# Interface mutations in an antibody Fv against a FeoA-like protein

## The starting design

The starting design is an antibody Fv modelled against a ferrous iron transporter FeoA-like domain-containing protein from Bacillota. All structures and binding effects here are computational predictions, not experimental measurements.

Target sequence: MKASEMREGQRAIIQHIEMSKTDKKRLFYLGIYEGGVLTMLQKAPMKDPILYFAQGNQLILRKKDAQNIQVEVI

Starting design: VH: QVQLQESGPGLVKPSETLSLTCTVSGFSISDYLVHWVRQAPGKGLEWLGVIFNKGITSYNTPFTSRLTISVDTSKNQFSLKLSSVTAADTAVYYCARAYEIYFDHWGQGTLVTVSS VL: EIVLTQSPDFQSVTPKEKVTITCRASQSVSDELHWYQQKPDQSPKLLIKHATTLESGIPSRFSGSGSGTDFTLTINSLEAEDAATYYCQQSFILSWTFGQGTKLEIK

The predicted pose of the binder on its target:
């Protein structure tokens, strides 16, 4: 499942991030990394952007970026 | 046609709470996010925060302890409360509709002066 | 936080000249940079979205370019009504931020 397909309140383990090395590093500092936990909080009405919670912080991702994050719901 | 209108008292005393309302028309507030932005006199624009449709808020970091944004969907209204105000909070306050990630419509703004 | 630094802060310009305004981000914002025009005593108005896409109803003399950290707003053949303050805004990372503004005046 992709992070962009998560429903509100779902928690998932990040399996794979298919993005550039620079983007992966930026996501890492925001608390998004392979093996980390990601919680989907809410989507904006047009399903973009999407509000998440990771490592104690709220953050948003564009749908196009969330589509490149493979997750497994727990 | 899309309209956003800020309203509230123009004068607030120091240490009190600034309270504003944004009334929207011409679109459903279930279809768009509305953000708050302010502009101190002669200064640039400062993003304050946003409320998502089910009530989760995201605030600009310096305001997290003082800012409350809420929405009343039955009245097409957004509210902003900023507590413990000082002269530094004197600004024009805008509400702005976001199309995803950019602001396509803005209210006319309302000036709030913090003074004794 | 991503800081947006605009250049110049102020420019006095002659009608019909080409004007360029730059916005530099402290880190990459991809194409998530937007431009607004604010005339005196008015609210901001969207000009350009996603760095390069002109908003509907905006005159074609306005254009945007750039990606990553360096962005430019261009006004080809300036008109008197273009006297205003211009702001860039990034939407890549919360908190969203604006540049400090560039004020254009007519000579």
């Amino acid at each position: 499942m992709k992070a962009s397909e998560m429903r509100e309140g779902q928690r998932a383990i990040i399996q794979h991030i298919e993005m550039s090395k620079t983007d992966k590093k930026r996501l890492f500092y925001l608390g998004i990394y392979e093996g980390g936990v990601l919680t989907m909080l809410q989507k904006a009405p047009m399903k973009d952007p999407i509000l998440y919670f990771a490592q104690g912080n709220q953050l948003i991702l564009r749908k196009k970026d969330a589509q490149n994050i493979q997750v497994e719901v727990i | 046609q899309v309209q956003l209108q800020e309203s509230g008292p123009g004068l607030v005393k120091p240490s009190e709470t600034l309270s504003l309302t944004c009334t929207v028309s011409g679109f459903s507030i279930s279809d768009y996010l509305v953000h708050w932005v302010r502009q101190a006199p002669g200064k640039g624009l400062e993003w304050l925060g946003v409320i998502f449709n089910k009530g989760i808020t995201s605030y600009n970091t310096p305001f997290t302890s003082r800012l409350t944004i809420s929405v009343d969907t039955s009245k097409n209204q957004f509210s902003l409360k900023l507590s413990s105000v000082t002269a530094a909070d004197t600004a024009v306050y805008y509400c702005a509709r976001a199309y995803e990630i950019y602001f396509d419509h803005w209210g006319q703004g309302t000036l709030v002066t913090v003074s004794s | 936080e991503i800081v947006l630094t605009q250049s110049p802060d102020f420019q006095s310009v002659t009608p019909k000249e080409k004007v360029t305004i730059t916005c530099r981000a402290s880190q990459s914002v991809s194409d998530e940079l937007h431009w607004y025009q604010q005339k005196p005593d008015q609210s901001p108005k969207l000009l350009i979205k996603h760095a390069t896409t002109l908003e509907s109803g905006i005159p074609s003399r306005f254009s945007g370019s750039g990606s990553g950290t360096d962005f430019t707003l261009t006004i080809n053949s300036l008109e008197a009504e273009d006297a205003a303050t211009y702001y860039c805004q990034q939407s890549f990372i919360l908190s969203w931020t604006f540049g400090q503004g560039t004020k254009l005046e007519i000579k």

Binder residues are labelled HC (heavy chain) or LC (light chain) and numbered sequentially along each chain; unlabelled residues belong to the target.

In CDR-H2, HC Phe52 rests against target Gln42, Lys43, Ala44 and Leu51, a surface formed mostly by strands, while HC Lys54 pairs with Glu8. CDR-H1 and CDR-H3 cover the loop from Ala44 to Pro49. Acidic residues from both chains meet Arg62 and Lys64, and CDR-L3 reaches Ile60 and the helical residue Arg26. Each variant is compared with its parent, the best design so far.

## CDR-H3 and CDR-L3

Variant 1 changes HC tyrosine 99 and HC glutamate 100 both to aspartate, and predicted binding is much weaker. In the parent, both residues lie against Met46, and HC Glu100 forms a salt bridge with Arg62 despite sitting close to Asp48. The variant has no reliable pose, but two short acids plausibly cover the methionine poorly and add charge near Asp48.

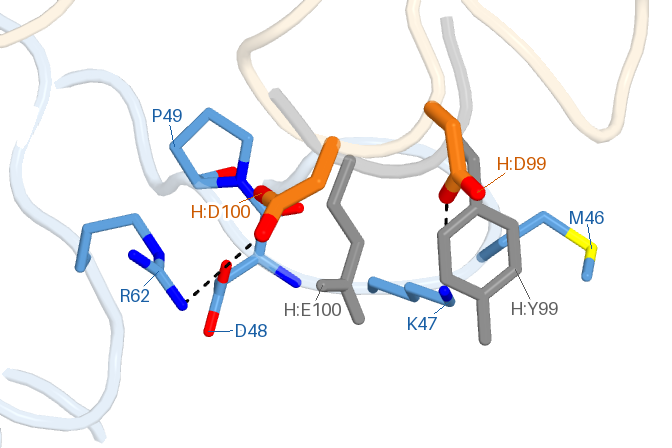
HC tyrosine 99 and glutamate 100 to aspartate, with old side chains in gray, new ones in orange, and target residues including Met46, Asp48 and Arg62 in blue. The close-ups each come from a single predicted structure, whose polar contacts are dashed; the discussion ignores those that don't recur across predictions.

Variant 2 combines HC glutamate 100 to aspartate with LC phenylalanine 92 to tyrosine and scores below the parent. Aspartate keeps the charge but has less reach toward Arg62, while tyrosine adds a hydroxyl to the ring that lies against Arg26. A strained salt bridge is one possible cause, although the new contacts are uncertain.

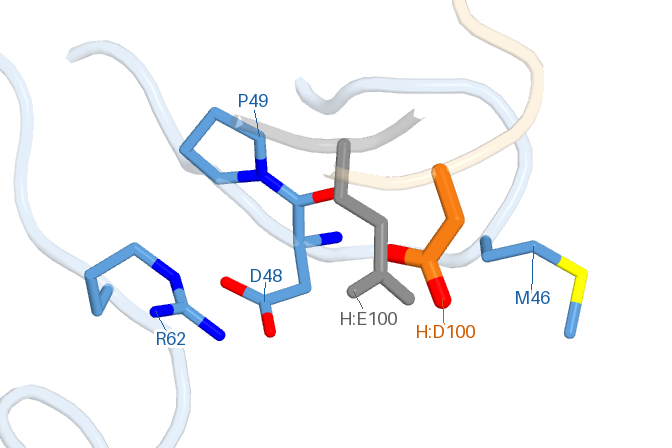
HC glutamate 100 to aspartate, beside target Met46, Asp48, Pro49 and Arg62.

In variant 3, HC tyrosine 99 to aspartate and LC phenylalanine 92 to threonine are together predicted to be deleterious. Each removes an aromatic ring, one from Met46 and one from Arg26. Smaller polar groups may leave these long target side chains less covered, but without a dependable pose the cost cannot be traced to either site.

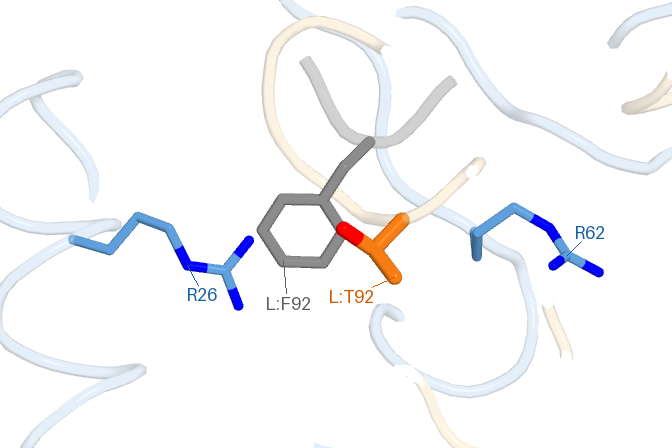
LC phenylalanine 92 to threonine, with target Arg26 and Arg62.

## The heavy-chain footprint and the Arg26 patch

Variant 4 carries HC glycine 55 to asparagine and HC serine 58 to arginine, and the predicted effect is strongly negative. The original residues only graze Gln42 and Gln58, respectively, so lost contacts hardly explain the result, and the variant cannot be placed reliably. Glycine may permit a particular turn in CDR-H2, or arginine may be too bulky beside the target strand.

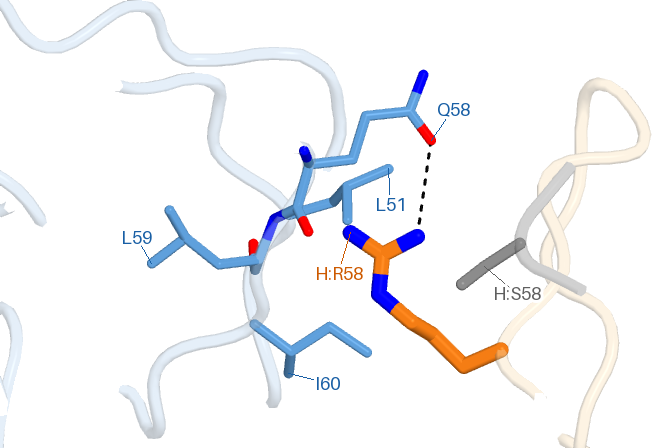
HC serine 58 to arginine, near target Leu51, Gln58, Leu59 and Ile60.

With HC serine 30 to leucine and HC glutamate 100 to asparagine, variant 5 is a much poorer predicted binder. HC Ser30 makes only marginal contact with Pro45, whereas HC Glu100 supplies a counter-charge to Arg62. The new arrangement is unresolved, but a neutral amide cannot preserve that salt bridge, which may account for part of the loss.

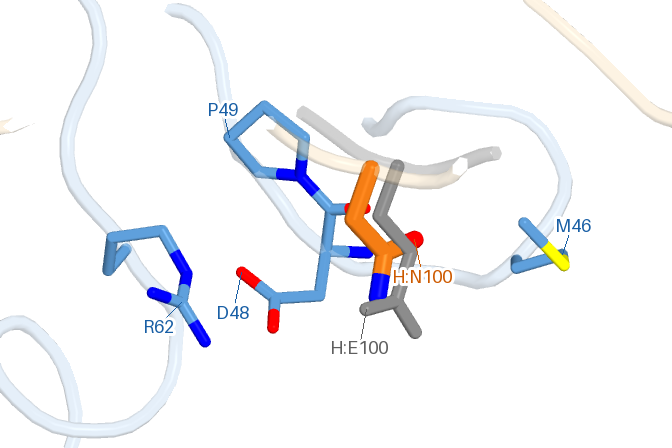
HC glutamate 100 to asparagine, among target Met46, Asp48, Pro49 and Arg62.

Variant 6 pairs HC phenylalanine 52 to lysine with LC phenylalanine 92 to glutamine and scores far below the parent. One ring is removed from the patch around Leu51, the other from Arg26. No trustworthy pose emerges. Lysine would put a charge on a partly nonpolar surface near Lys43, a likely penalty, though the two mutations are not separated here.

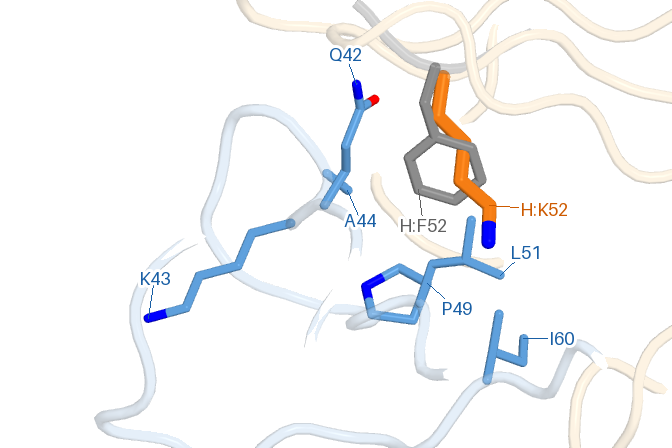
HC phenylalanine 52 to lysine, laid onto the parent's pose with target Gln42, Lys43, Ala44, Leu51 and Ile60.

Variant 7 introduces HC serine 30 to asparagine and LC phenylalanine 92 to leucine, and predicted binding is weaker. The serine sits at the rim by Pro45, and the phenylalanine lies against Arg26. Leucine offers that arginine neither an aromatic face nor a hydrogen-bond acceptor, a tentative explanation because the variant's own contacts are undetermined.

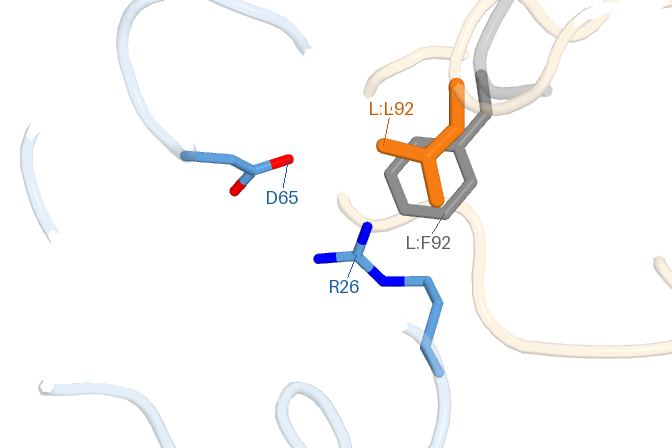
LC phenylalanine 92 to leucine, with target Arg26 and Asp65.

For variant 8, HC aspartate 31 to phenylalanine plus HC isoleucine 101 to glycine, the predicted effect is large and negative. In the parent, HC Asp31 just brushes Pro45 and Met46, while HC Ile101 fits against Pro49 and Arg62. Glycine removes that side chain and may loosen CDR-H3. The pose is too uncertain to show what the added ring does.

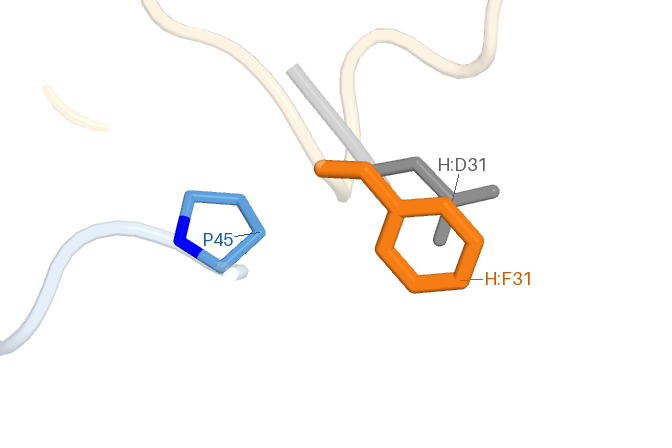
HC aspartate 31 to phenylalanine, next to target Pro45.

Variant 9 changes HC threonine 57 to aspartate and HC glutamate 100 to tyrosine, a combination predicted to be strongly deleterious. The threonine originally touches Gln58 only lightly. Tyrosine replaces an acidic partner of Arg62 with a large neutral ring, so lost charge pairing and crowding are both possible, although no well-defined pose confirms either.

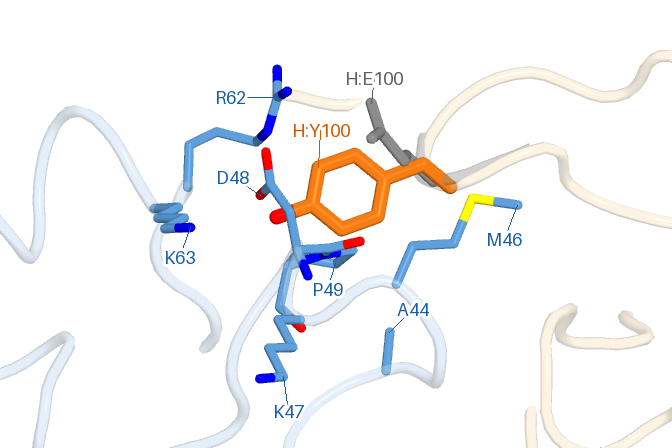
HC glutamate 100 to tyrosine, laid onto the parent's pose near target Met46, Asp48, Pro49 and Arg62.

Variant 10, with HC lysine 54 to tyrosine and LC isoleucine 93 to aspartate, scores far below the parent. HC Lys54 forms a salt bridge with Glu8 and a backbone hydrogen bond with Gln42, and LC Ile93 leans on Arg26. The variant's placement is unreliable, but tyrosine cannot keep the Glu8 bridge, and any attraction between the new aspartate and Arg26 appears insufficient to compensate. The starting design remains the parent.

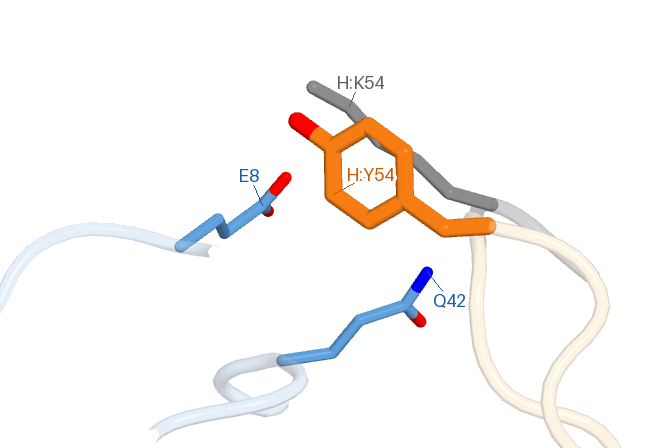
HC lysine 54 to tyrosine, laid onto the parent's pose with target Glu8 and Gln42.

Variant 11, with HC phenylalanine 52 to tryptophan and LC isoleucine 93 to asparagine, scores far above the parent. HC Trp52 keeps the contacts with Gln42, Lys43, Ala44 and Leu51 and extends to Ile60. LC Asn93 exchanges nonpolar contact with Arg26 for a hydrogen bond. Elsewhere, HC Ser58 gains a hydrogen bond to Gln58 and LC Leu94 meets Leu59, while HC Glu100 loses touch with Met46.

The larger indole probably fills the strand surface better, and an amide may suit the polar tip of Arg26, but neither mutation is tested alone. Both are carried forward in the new parent.

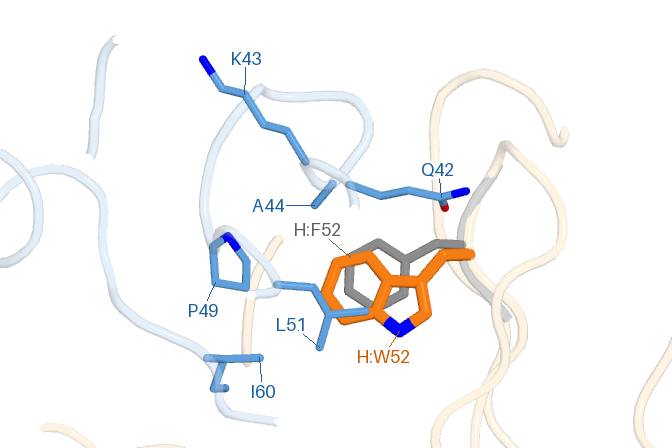
HC phenylalanine 52 to tryptophan, against target Gln42, Lys43, Ala44, Leu51 and Ile60.

In variant 12, HC isoleucine 56 to leucine and LC phenylalanine 92 to tyrosine are together predicted to be neutral. Leucine covers Leu41 and Gln42 as isoleucine does. Tyrosine stays against Arg26 and adds a backbone hydrogen bond with it, without evident net benefit, and neither mutation is kept. This tolerance suggests that HC Asp100 is the likelier liability in variant 2, although the parents differ.

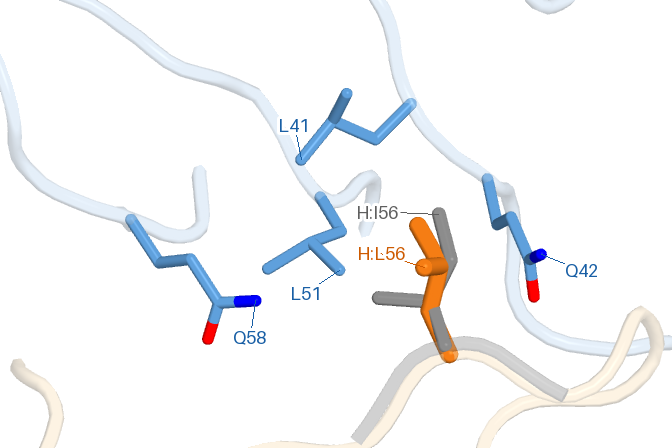
HC isoleucine 56 to leucine, with target Leu41, Gln42, Leu51 and Gln58.

## CDR-L1 and the basic face

Variant 13 combines LC glutamate 32 to aspartate with LC phenylalanine 92 to glutamine and is a better predicted binder. The shorter acid retains both close contact and a salt bridge with Arg62. LC Gln92 still lies along Arg26 and now hydrogen-bonds to it, while LC Asn93 gains contact with Leu30.

A flexible amide may complement arginine better than a plain ring does, though the gain belongs to the pair. The same glutamine occurs in variant 6, which points to HC Lys52 as the probable problem there. Variant 13 becomes the parent.

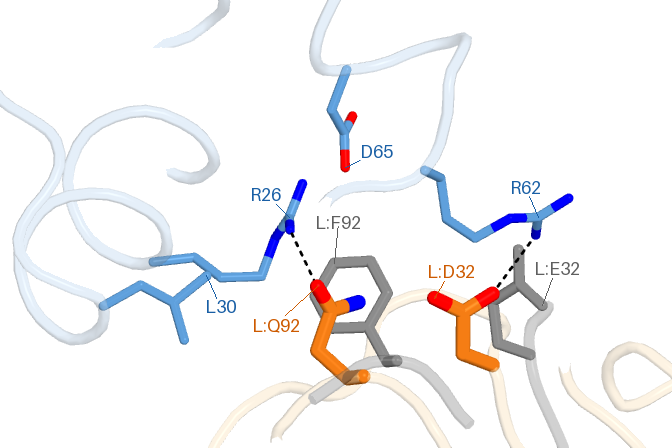
LC phenylalanine 92 to glutamine and LC glutamate 32 to aspartate, with target Arg26, Leu30, Arg62 and Asp65.

Variant 14 carries HC serine 30 to glycine and LC aspartate 31 to tyrosine, and predicted binding is essentially unchanged. Glycine, like serine, only skims Pro45. Tyrosine gives up the salt bridge with Lys64 and finds no stable partner. That bridge may therefore contribute little, as is common for ion pairs exposed to water. The parent is retained.

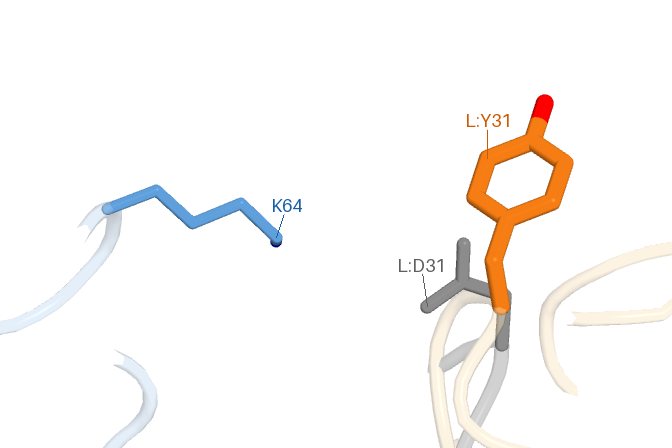
LC aspartate 31 to tyrosine, beside target Lys64.

For variant 15, HC threonine 57 to glutamine plus LC serine 30 to arginine, the predicted effect is neutral. HC position 57 keeps its backbone hydrogen bond with Gln58. Where LC Ser30 scarcely reaches Lys64, arginine forms salt bridges with Asp23 and Asp65, and LC Asn93 also regains its hydrogen bond to Arg26. However, the new positive charge sits close to Arg26 and Lys64, so repulsion may offset these gains. Neither mutation is adopted.

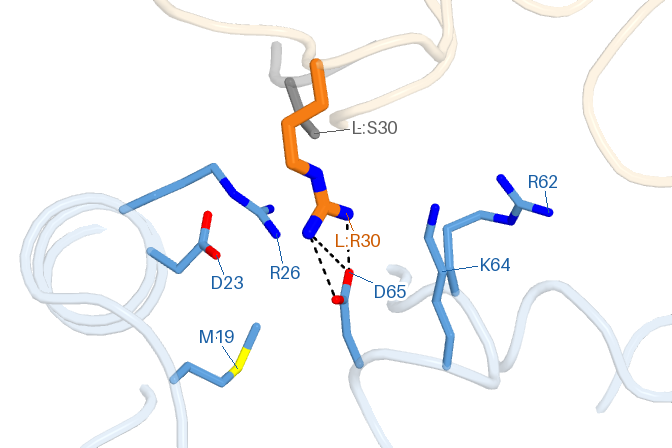
LC serine 30 to arginine, among target Asp23, Arg26, Arg62, Lys64 and Asp65.

## CDR-H2 and the strand surface

Variant 16 changes HC tryptophan 52 to phenylalanine and HC threonine 57 to lysine, and predicted binding is weaker. The smaller ring keeps Gln42, Ala44 and Leu51 but loses Lys43 and Ile60. HC Lys57 lacks the backbone hydrogen bond and makes only faint contact with Gln58. The result fits a preference for tryptophan, although either mutation could contribute, and the parent stands.

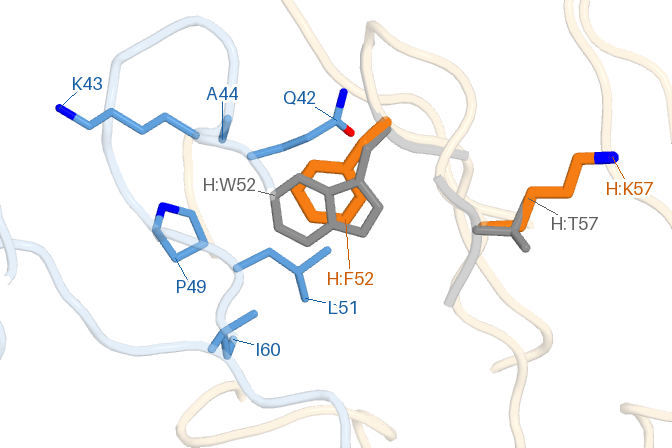
HC tryptophan 52 to phenylalanine and HC threonine 57 to lysine, with target Gln42, Lys43, Ala44, Leu51 and Ile60.

## The interface as a whole

The best design overall is variant 13, a far better predicted binder than the starting design. It carries HC phenylalanine 52 to tryptophan, LC glutamate 32 to aspartate, LC phenylalanine 92 to glutamine and LC isoleucine 93 to asparagine, and its interface is modelled with confidence.

Final design: VH: QVQLQESGPGLVKPSETLSLTCTVSGFSISDYLVHWVRQAPGKGLEWLGVIWNKGITSYNTPFTSRLTISVDTSKNQFSLKLSSVTAADTAVYYCARAYEIYFDHWGQGTLVTVSS VL: EIVLTQSPDFQSVTPKEKVTITCRASQSVSDDLHWYQQKPDQSPKLLIKHATTLESGIPSRFSGSGSGTDFTLTINSLEAEDAATYYCQQSQNLSWTFGQGTKLEIK

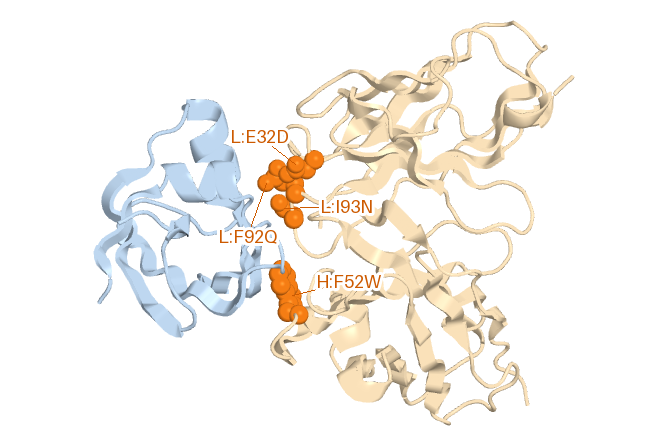
The final complex, with the target in pale blue, the binder in pale orange, and side chains that differ from the start as orange spheres.

The predictions favor a large aromatic residue at HC 52, spanning target Gln42 through Ala44, Leu51 and Ile60. Nonpolar side chains accompany it: HC Leu33 on Ala44 and Pro45, HC Ile56 on Leu41, HC Ile101 on Pro49, and LC Leu94 and LC Trp96 on Ile60. Around Arg26 they favor neutral amides, with LC Gln92 hydrogen-bonding to the arginine and LC Asn93 resting on Leu30. They also favor keeping HC Lys54 opposite Glu8, HC Glu100 and a short acid at LC 32 opposite Arg62, and the hydrogen bonds from HC 57 and HC 58 to Gln58.

Because the mutations come in pairs, these single-position preferences remain inferences. With that limit, the predictions argue against placing a positive charge at HC 52 or an acid at HC 99, shortening or neutralizing HC Glu100, stripping the side chain from HC 101, and enlarging HC 55 and HC 58 together. Salt bridges from LC 30 and LC 31 appear to matter little, as predicted binding holds steady in variants that add or remove them.